# Mutating a nanobody against a cupin barrel protein

The target was the Cupin 2 conserved barrel domain-containing protein from Anaerolineales.

Target sequence: MTQTTLYPAWQEVIQYSDAGPNPQKIIETDNFRAVIVGLNAGQKIPSHPAPASTYHFFAGTGSIIVNGERFAVQAGTTVVVPDGATRSIEAETKLAFLGAQAAQINQ

Starting nanobody, numbered sequentially along its chain: EVQLVESGGGLVQTGDSLRLSCAASGSLYGAVYMAWFRQAPGKQRELVARVDNEGSTEYADFAKVRFTISRDTAKQTVYLQMSSLRPEDTAVYYCAVIGELWKYWGQGTQVTVSS

Co-folded model of the target and the binder:
Amino acid sequence: MTQTTLYPAWQEVIQYSDAGPNPQKIIETDNFRAVIVGLNAGQKIPSHPAPASTYHFFAGTGSIIVNGERFAVQAGTTVVVPDGATRSIEAETKLAFLGAQAAQINQ
Amino acid sequence: EVQLVESGGGLVQTGDSLRLSCAASGSLYGAVYMAWFRQAPGKQRELVARVDNEGSTEYADFAKVRFTISRDTAKQTVYLQMSSLRPEDTAVYYCAVIGELWKYWGQGTQVTVSS
Repeated sequence: MTQTTLYPAWQEVIQYSDAGPNPQKIIETDNFRAVIVGLNAGQKIPSHPAPASTYHFFAGTGSIIVNGERFAVQAGTTVVVPDGATRSIEAETKLAFLGAQAAQINQ
Repeated sequence: EVQLVESGGGLVQTGDSLRLSCAASGSLYGAVYMAWFRQAPGKQRELVARVDNEGSTEYADFAKVRFTISRDTAKQTVYLQMSSLRPEDTAVYYCAVIGELWKYWGQGTQVTVSS
């Protein structure tokens, strides 16, 4: 049985680290995960493939690079990245976002 | 989901070498780094070294000369070669697999370096 959990403000969940991304789990099941991620200015998440993912940015500015194409991101930006596409995220300023993705795509 | 099993820890003397291993089971799809951290009693867990999917490495300052991280992608295994060990290296060493949106830890392996 899963209990309803309220996160009233992303600011109360997010953590930043000098060692790089420090994702904070909102939910993780066999089929789905969602996390809140903070990046300090100048930090990045290196290029990697992953399942289809949705990113919603709460604050800051930066870029997401998908299969080599750069997209600017800022507060309010939503980006949907297909399964298998390579992606990287670069923080220009302190950057805050929610990331959500499937845990298993084809079973 | 991802399970990590460290091995190779133990009691050694100052100046000795030790090789830690960590095997990951499960899918590493979405992983960005494999890494080693350590935690001495009463201290915060700190990064020792990490390696990304392209083999690029990063080391903490204390580890740059004496420690080498490597991986065997086929076995989903990461290694930490530690040389010239000192008593201040005494800690529990944790393997981690770090994804963009997740992080998994091993149970840790104790390394104790006697004078």

All structures and mutation effects here were inferred from computer predictions rather than measured.

## Round 1: Tyr33 to Phe

With Tyr33 to Phe in CDR1, predicted binding seemed to hold. Both rings rested against the target's Pro46, suggesting that the hydroxyl added little in this pose. The starting design remained the current lead.

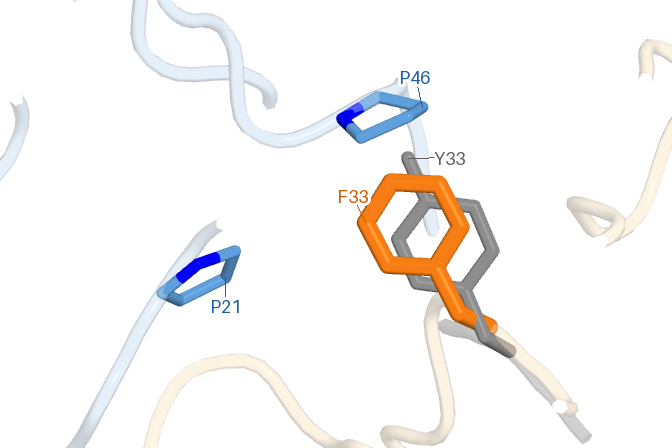
Tyr33 to Phe near the target's Pro21 and Pro46, with the old side chain gray, the new one orange and target residues blue. Each close-up shows one of several predicted models, with close polar atoms joined by dashes; the text follows the consensus of the predictions, so the two can differ.

## Round 2: Arg50 to Lys

Arg50 to Lys in CDR2 left the nanobody predicted to bind no differently. Lysine preserved the positive charge and the hydrogen bond to the backbone of the target's Ala19, so either donor apparently served. Arg50 stayed.

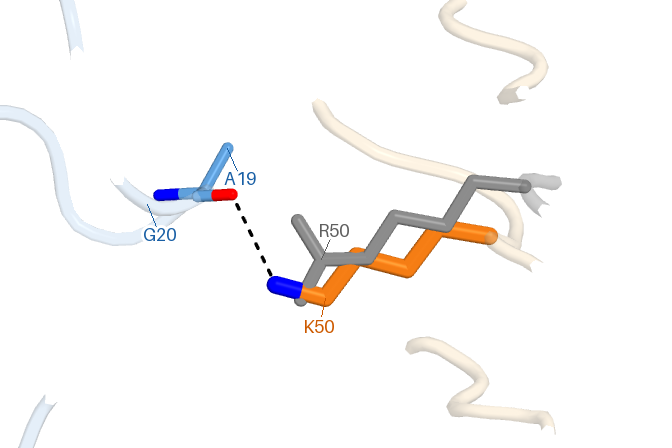
Arg50 to Lys near the target's Ala19 and Gly20.

## Round 3: Tyr29 to Phe and Glu100 to Tyr

Tyr29 to Phe in CDR1, with Glu100 to Tyr in CDR3, appeared highly detrimental to predicted binding. Tyr29 had lain against the target's Pro49, Ala50 and Pro51, hydrogen bonding to Asp83 and the backbones of Ala50 and Gly84. Glu100 had contacted the target's Ile45 and hydrogen bonded to His48 and Tyr55. The discarded variant could not be docked reliably, and either mutation could have been responsible.

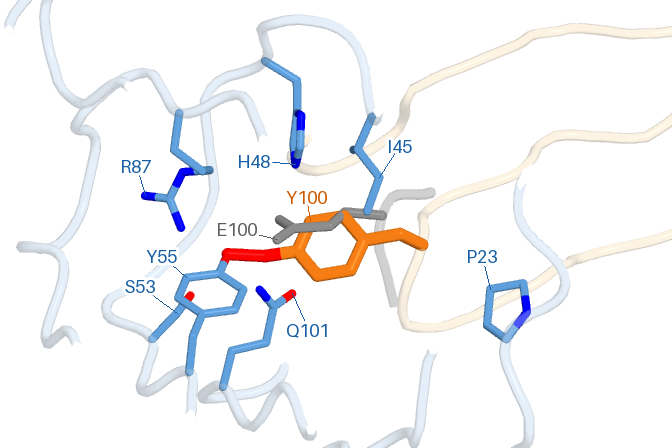
Glu100 to Tyr among target residues including Ile45, His48 and Tyr55.

## Round 4: Ala31 to Pro

The predicted effect of Ala31 to Pro in CDR1 was unfavorable. Alanine had grazed the target's His48, whereas proline made no lasting contact. The binder's Tyr29 and Gly30 lost hydrogen bonds to the target's Asp83, Gly84 and Pro49, perhaps because proline constrained the loop. New contacts from the binder's Tyr33 and Asn53 did not compensate, and Ala31 stayed.

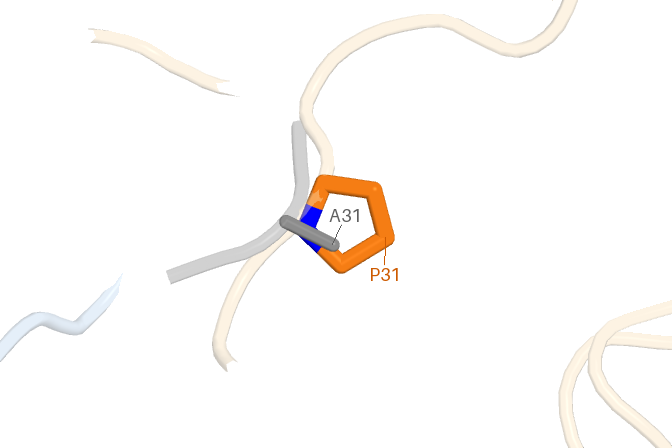
Ala31 to Pro, with no target residue close enough to draw.

## Round 5: Glu100 to Phe

With Glu100 to Phe alone, predicted binding deteriorated sharply. No dependable pose emerged, and the mutation was dropped. Together with the earlier tyrosine, this suggested that an aromatic ring fitted poorly beside the target's Ile45, His48 and Tyr55.

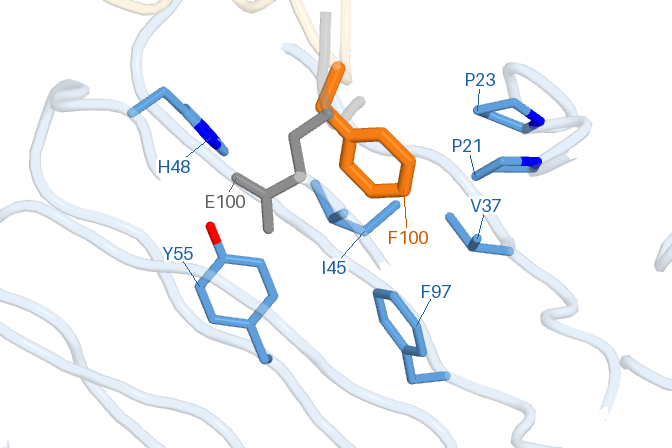
Glu100 to Phe among target residues including Ile45, His48, Tyr55 and Phe97.

## Round 6: Gly30 to Lys and Tyr33 to Gln

Gly30 to Lys and Tyr33 to Gln made the nanobody bind far worse in the prediction. Gly30 had formed a backbone hydrogen bond with the target's Pro49, and Tyr33 had leaned on Pro46. The variant's placement was uncertain, and it was set aside. The added charge, the missing ring or both may have mattered.

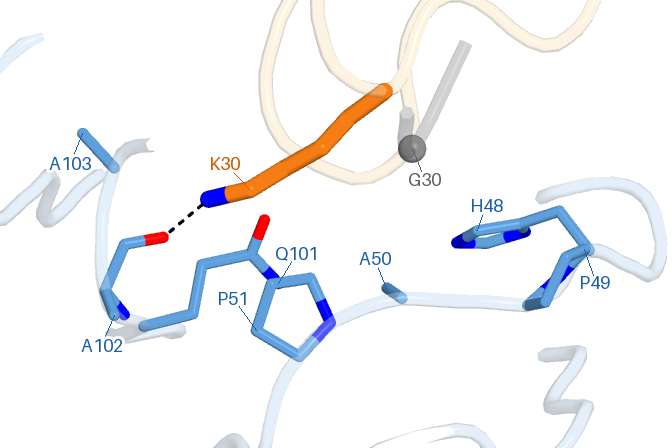
Gly30 to Lys near target residues including His48, Pro49, Ala50 and Pro51.

## Round 7: Asn53 to Leu

Asn53 to Leu in CDR2 appeared inconsequential for predicted binding. Asparagine had only brushed the target's Ser47 and His48, while leucine settled against His48. The closer nonpolar contact brought no clear benefit, so Asn53 stayed.

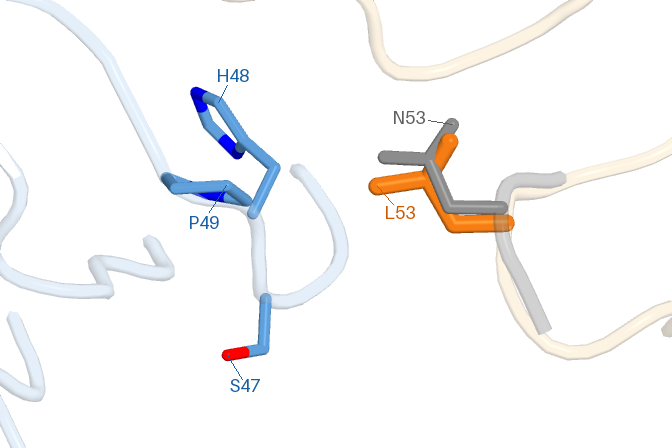
Asn53 to Leu beside the target's Ser47, His48 and Pro49.

## Round 8: Tyr29 to Thr and Gly30 to Ile

The computed effect of Tyr29 to Thr with Gly30 to Ile was neutral. Neither new residue kept a stable hold on the target, while the binder's Tyr33 gained contact with the target's Pro21. The original network around the target's Pro49 and Asp83 therefore seemed dispensable. The current lead was unchanged.

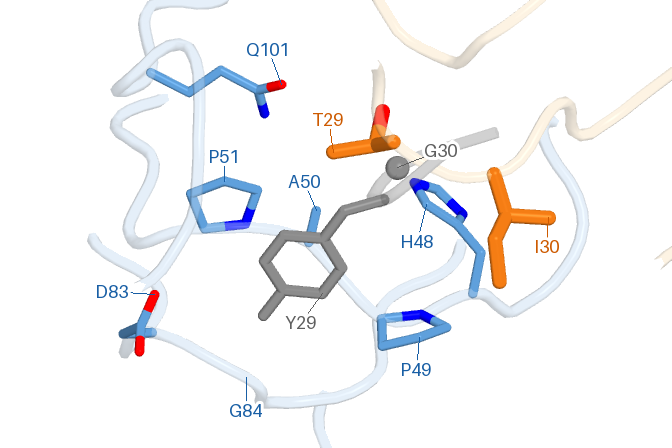
Tyr29 to Thr and Gly30 to Ile near target residues including Pro49, Ala50 and Asp83.

## Round 9: Gly30 to Met

With Gly30 to Met, the modelled association held about level. Methionine lay against the target's His48 and Ala50, replacing glycine's backbone bond to Pro49. The pose shifted: the binder's Tyr29 left the target's Ala50 and Pro51, while Tyr33 engaged Ala19, Gly20 and Pro21. Gains and losses may have cancelled, and Gly30 stayed.

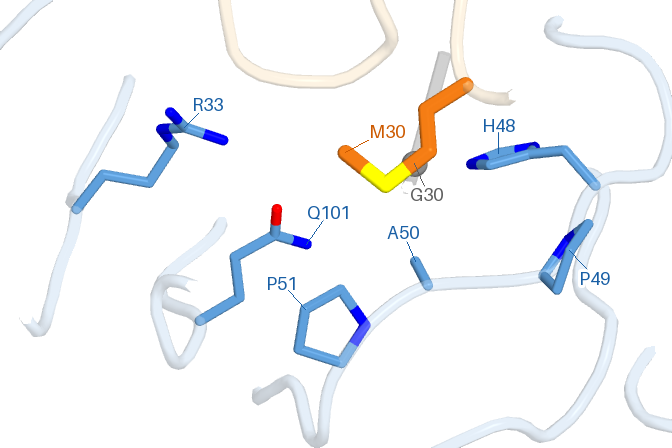
Gly30 to Met near target residues including His48, Pro49 and Ala50.

## Round 10: Arg50 to Glu

Arg50 to Glu made the nanobody a weaker predicted binder. The hydrogen bond to the backbone of the target's Ala19 disappeared, with nothing in its place. Unlike arginine or lysine, glutamate cannot donate to a backbone carbonyl, and the target's nearby Asp18 may have repelled it. Arg50 was retained.

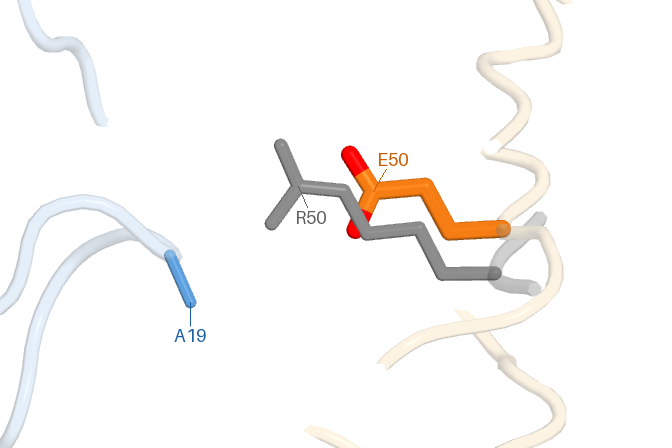
Arg50 to Glu beside the target's Ala19.

## Round 11: Tyr29 to Leu and Glu100 to Ala

Tyr29 to Leu with Glu100 to Ala appeared beneficial to predicted binding. Both positions gave up their hydrogen bonds, leaving Leu29 against the target's Pro49 and Ala100 against its Ile45. The pose shifted: the binder's Val32 and Tyr33 left the target's His48 and Pro46 for the Ala19 to Pro21 loop, and Gly30 lost its bond to Pro49.

Alanine may have spared the cost of burying a charge while avoiding aromatic bulk, but neither mutation was tested alone. Both were carried forward as the current lead.

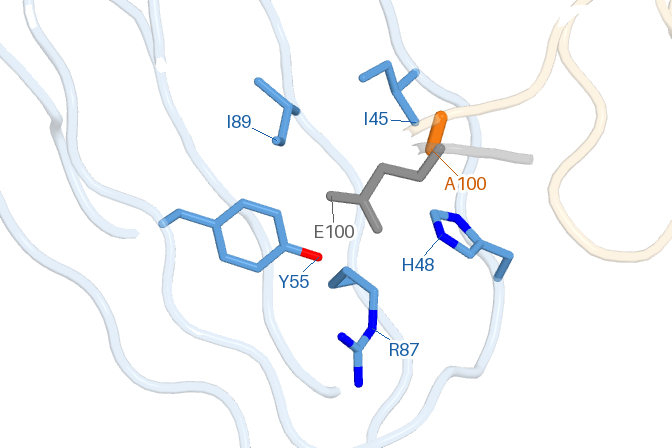
Glu100 to Ala among target residues including Ile45, His48 and Tyr55.

## Round 12: Tyr33 to Glu and Lys103 to Arg

The predicted effect of Tyr33 to Glu with Lys103 to Arg in CDR3 was strongly unfavorable. In the current lead, Tyr33 covered the target's Ala19, Gly20 and Pro21 and hydrogen bonded to the Pro21 backbone. Lys103 bonded to the target's Asn22 and the Pro23 backbone. The rejected variant had no reliable pose. A carboxylate plausibly suited this largely nonpolar patch poorly, though the larger arginine could also have interfered.

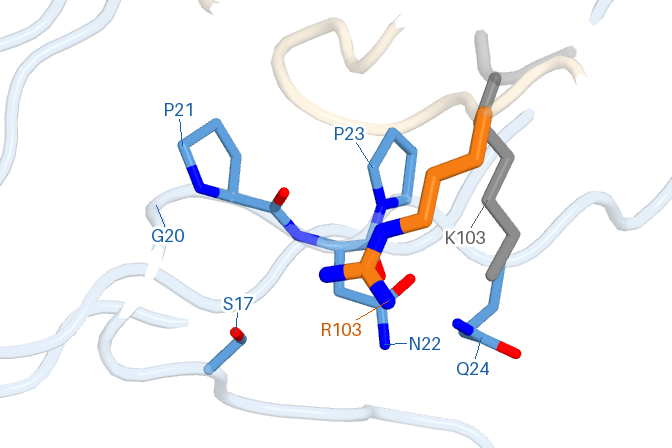
Lys103 to Arg, laid onto the earlier design's pose, near target residues including Asn22, Pro23 and Gln24.

## Round 13: Gly30 to Arg

With Gly30 to Arg, predicted binding deteriorated. Glycine had only skimmed the target's His48, whereas arginine pressed against Pro49 and hydrogen bonded to its backbone. The binder's Lys103 also gained a bond to the target's Gln24, but Leu29 lost its contact with Pro49. Arginine may have displaced a more useful neighbor, and Gly30 stayed.

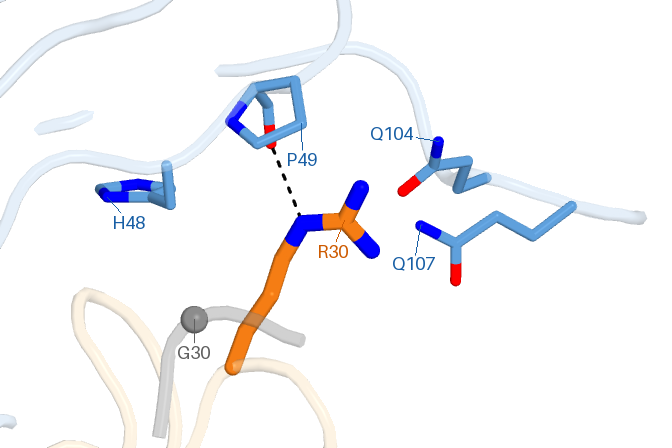
Gly30 to Arg near target residues including His48 and Pro49.

## Round 14: Ala100 to Asn and Leu101 to Ile

Ala100 to Asn and Leu101 to Ile in CDR3 made the nanobody bind far worse in the model. Ala100 had touched the target's Ile45, and Leu101 had nestled against Val35, Gly99 and Gln101 on the target's strands. The pair gave no trustworthy pose and was dropped. Asparagine's polarity or isoleucine's branching near the backbone could have spoiled the fit.

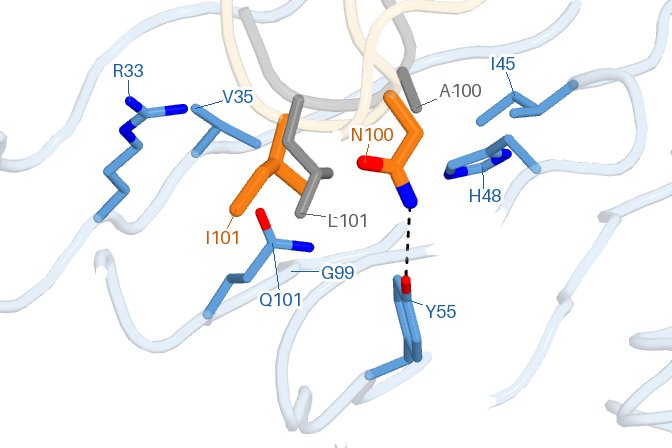
Ala100 to Asn and Leu101 to Ile near target residues including Val35, Ile45 and Gly99.

## Round 15: Ala100 to Asp and Leu101 to Gly

Ala100 to Asp with Leu101 to Gly appeared severely detrimental to predicted binding. The mutations added a charge where alanine had met the target's Ile45 and removed the side chain that had covered its Val35. Either could explain the lack of a convincing pose, and the current lead stood.

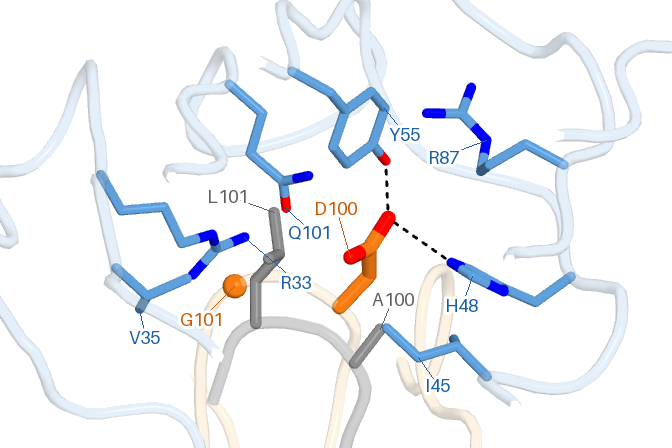
Ala100 to Asp and Leu101 to Gly near target residues including Val35, Ile45 and Gln101.

## Round 16: Glu58 to Lys

The predicted effect of Glu58 to Lys in CDR2 was favorable. Both side chains made only glancing contact with the target's Asp18, so direct contacts did not explain the gain. The charge reversal may have turned repulsion from that aspartate into attraction. Lys58 joined the current lead.

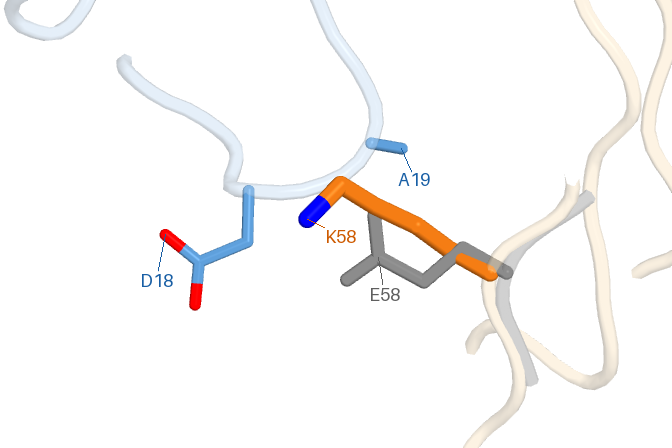
Glu58 to Lys near the target's Asp18 and Ala19.

## Round 17: Gly30 to Leu and Ala31 to Ser

With Gly30 to Leu and Ala31 to Ser, predicted binding deteriorated greatly. Glycine had grazed the target's His48, and leucine did no more than graze His48, Pro49 and Ile105. Serine lost alanine's faint contact with the target's Pro46. As with Arg30, the binder's Leu29 came off the target's Pro49, although neither mutation could be blamed alone. Both were discarded.

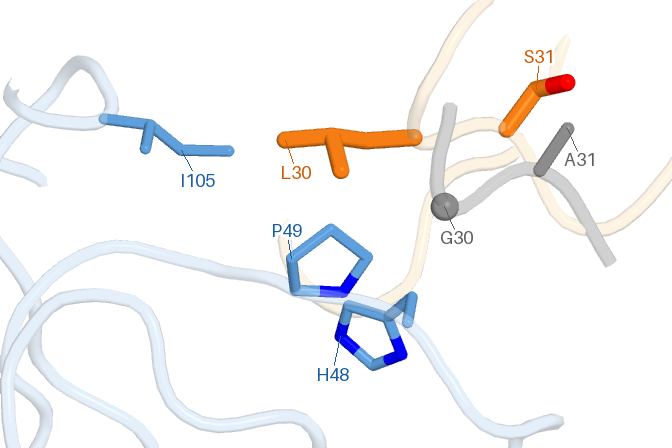
Gly30 to Leu and Ala31 to Ser near the target's His48, Pro49 and Ile105.

## The final design

The best design combined Tyr29 to Leu, Glu100 to Ala and Glu58 to Lys. It was predicted to bind far better than the start, with a confidently modelled interface.

Final sequence: EVQLVESGGGLVQTGDSLRLSCAASGSLLGAVYMAWFRQAPGKQRELVARVDNEGSTKYADFAKVRFTISRDTAKQTVYLQMSSLRPEDTAVYYCAVIGALWKYWGQGTQVTVSS

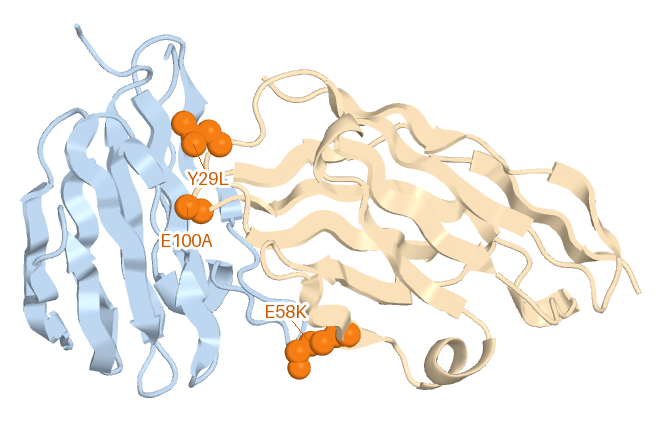
The final complex, with the target pale blue, the binder pale orange and side chains that differ from the start as orange spheres.

## What the target wanted from a binder

In CDR3, the predictions favored small, nonpolar Ala100 against the target's Ile45, and Leu101 against Val35, Gly99 and Gln101. Aromatic rings at binder position 100 were disfavored, as were the paired replacements of 100 and 101. The binder's Trp102 and Ile98, never varied, rested on the target's Arg33 and Pro23 respectively, while Lys103 donated hydrogen bonds to Asn22 and Pro23.

Along the target's Asp18 to Pro21 loop, they favored a ring at binder position 33, flanked by nonpolar Val32 and framework Leu47, with positive side chains at 50 and 58. Glutamate at either of those last positions was best avoided, and polar replacements at 33 fared badly, though only in pairs.

At the target's Pro49, the predictions favored the binder's Leu29 with Gly30 and Ala31 left alone. Proline at 31 was disfavored, and larger residues at 30 were neutral in some starting-design variants but unfavorable in both variants carrying Leu29. Overall, nonpolar fit and complementary charge seemed to matter more than extra hydrogen bonds.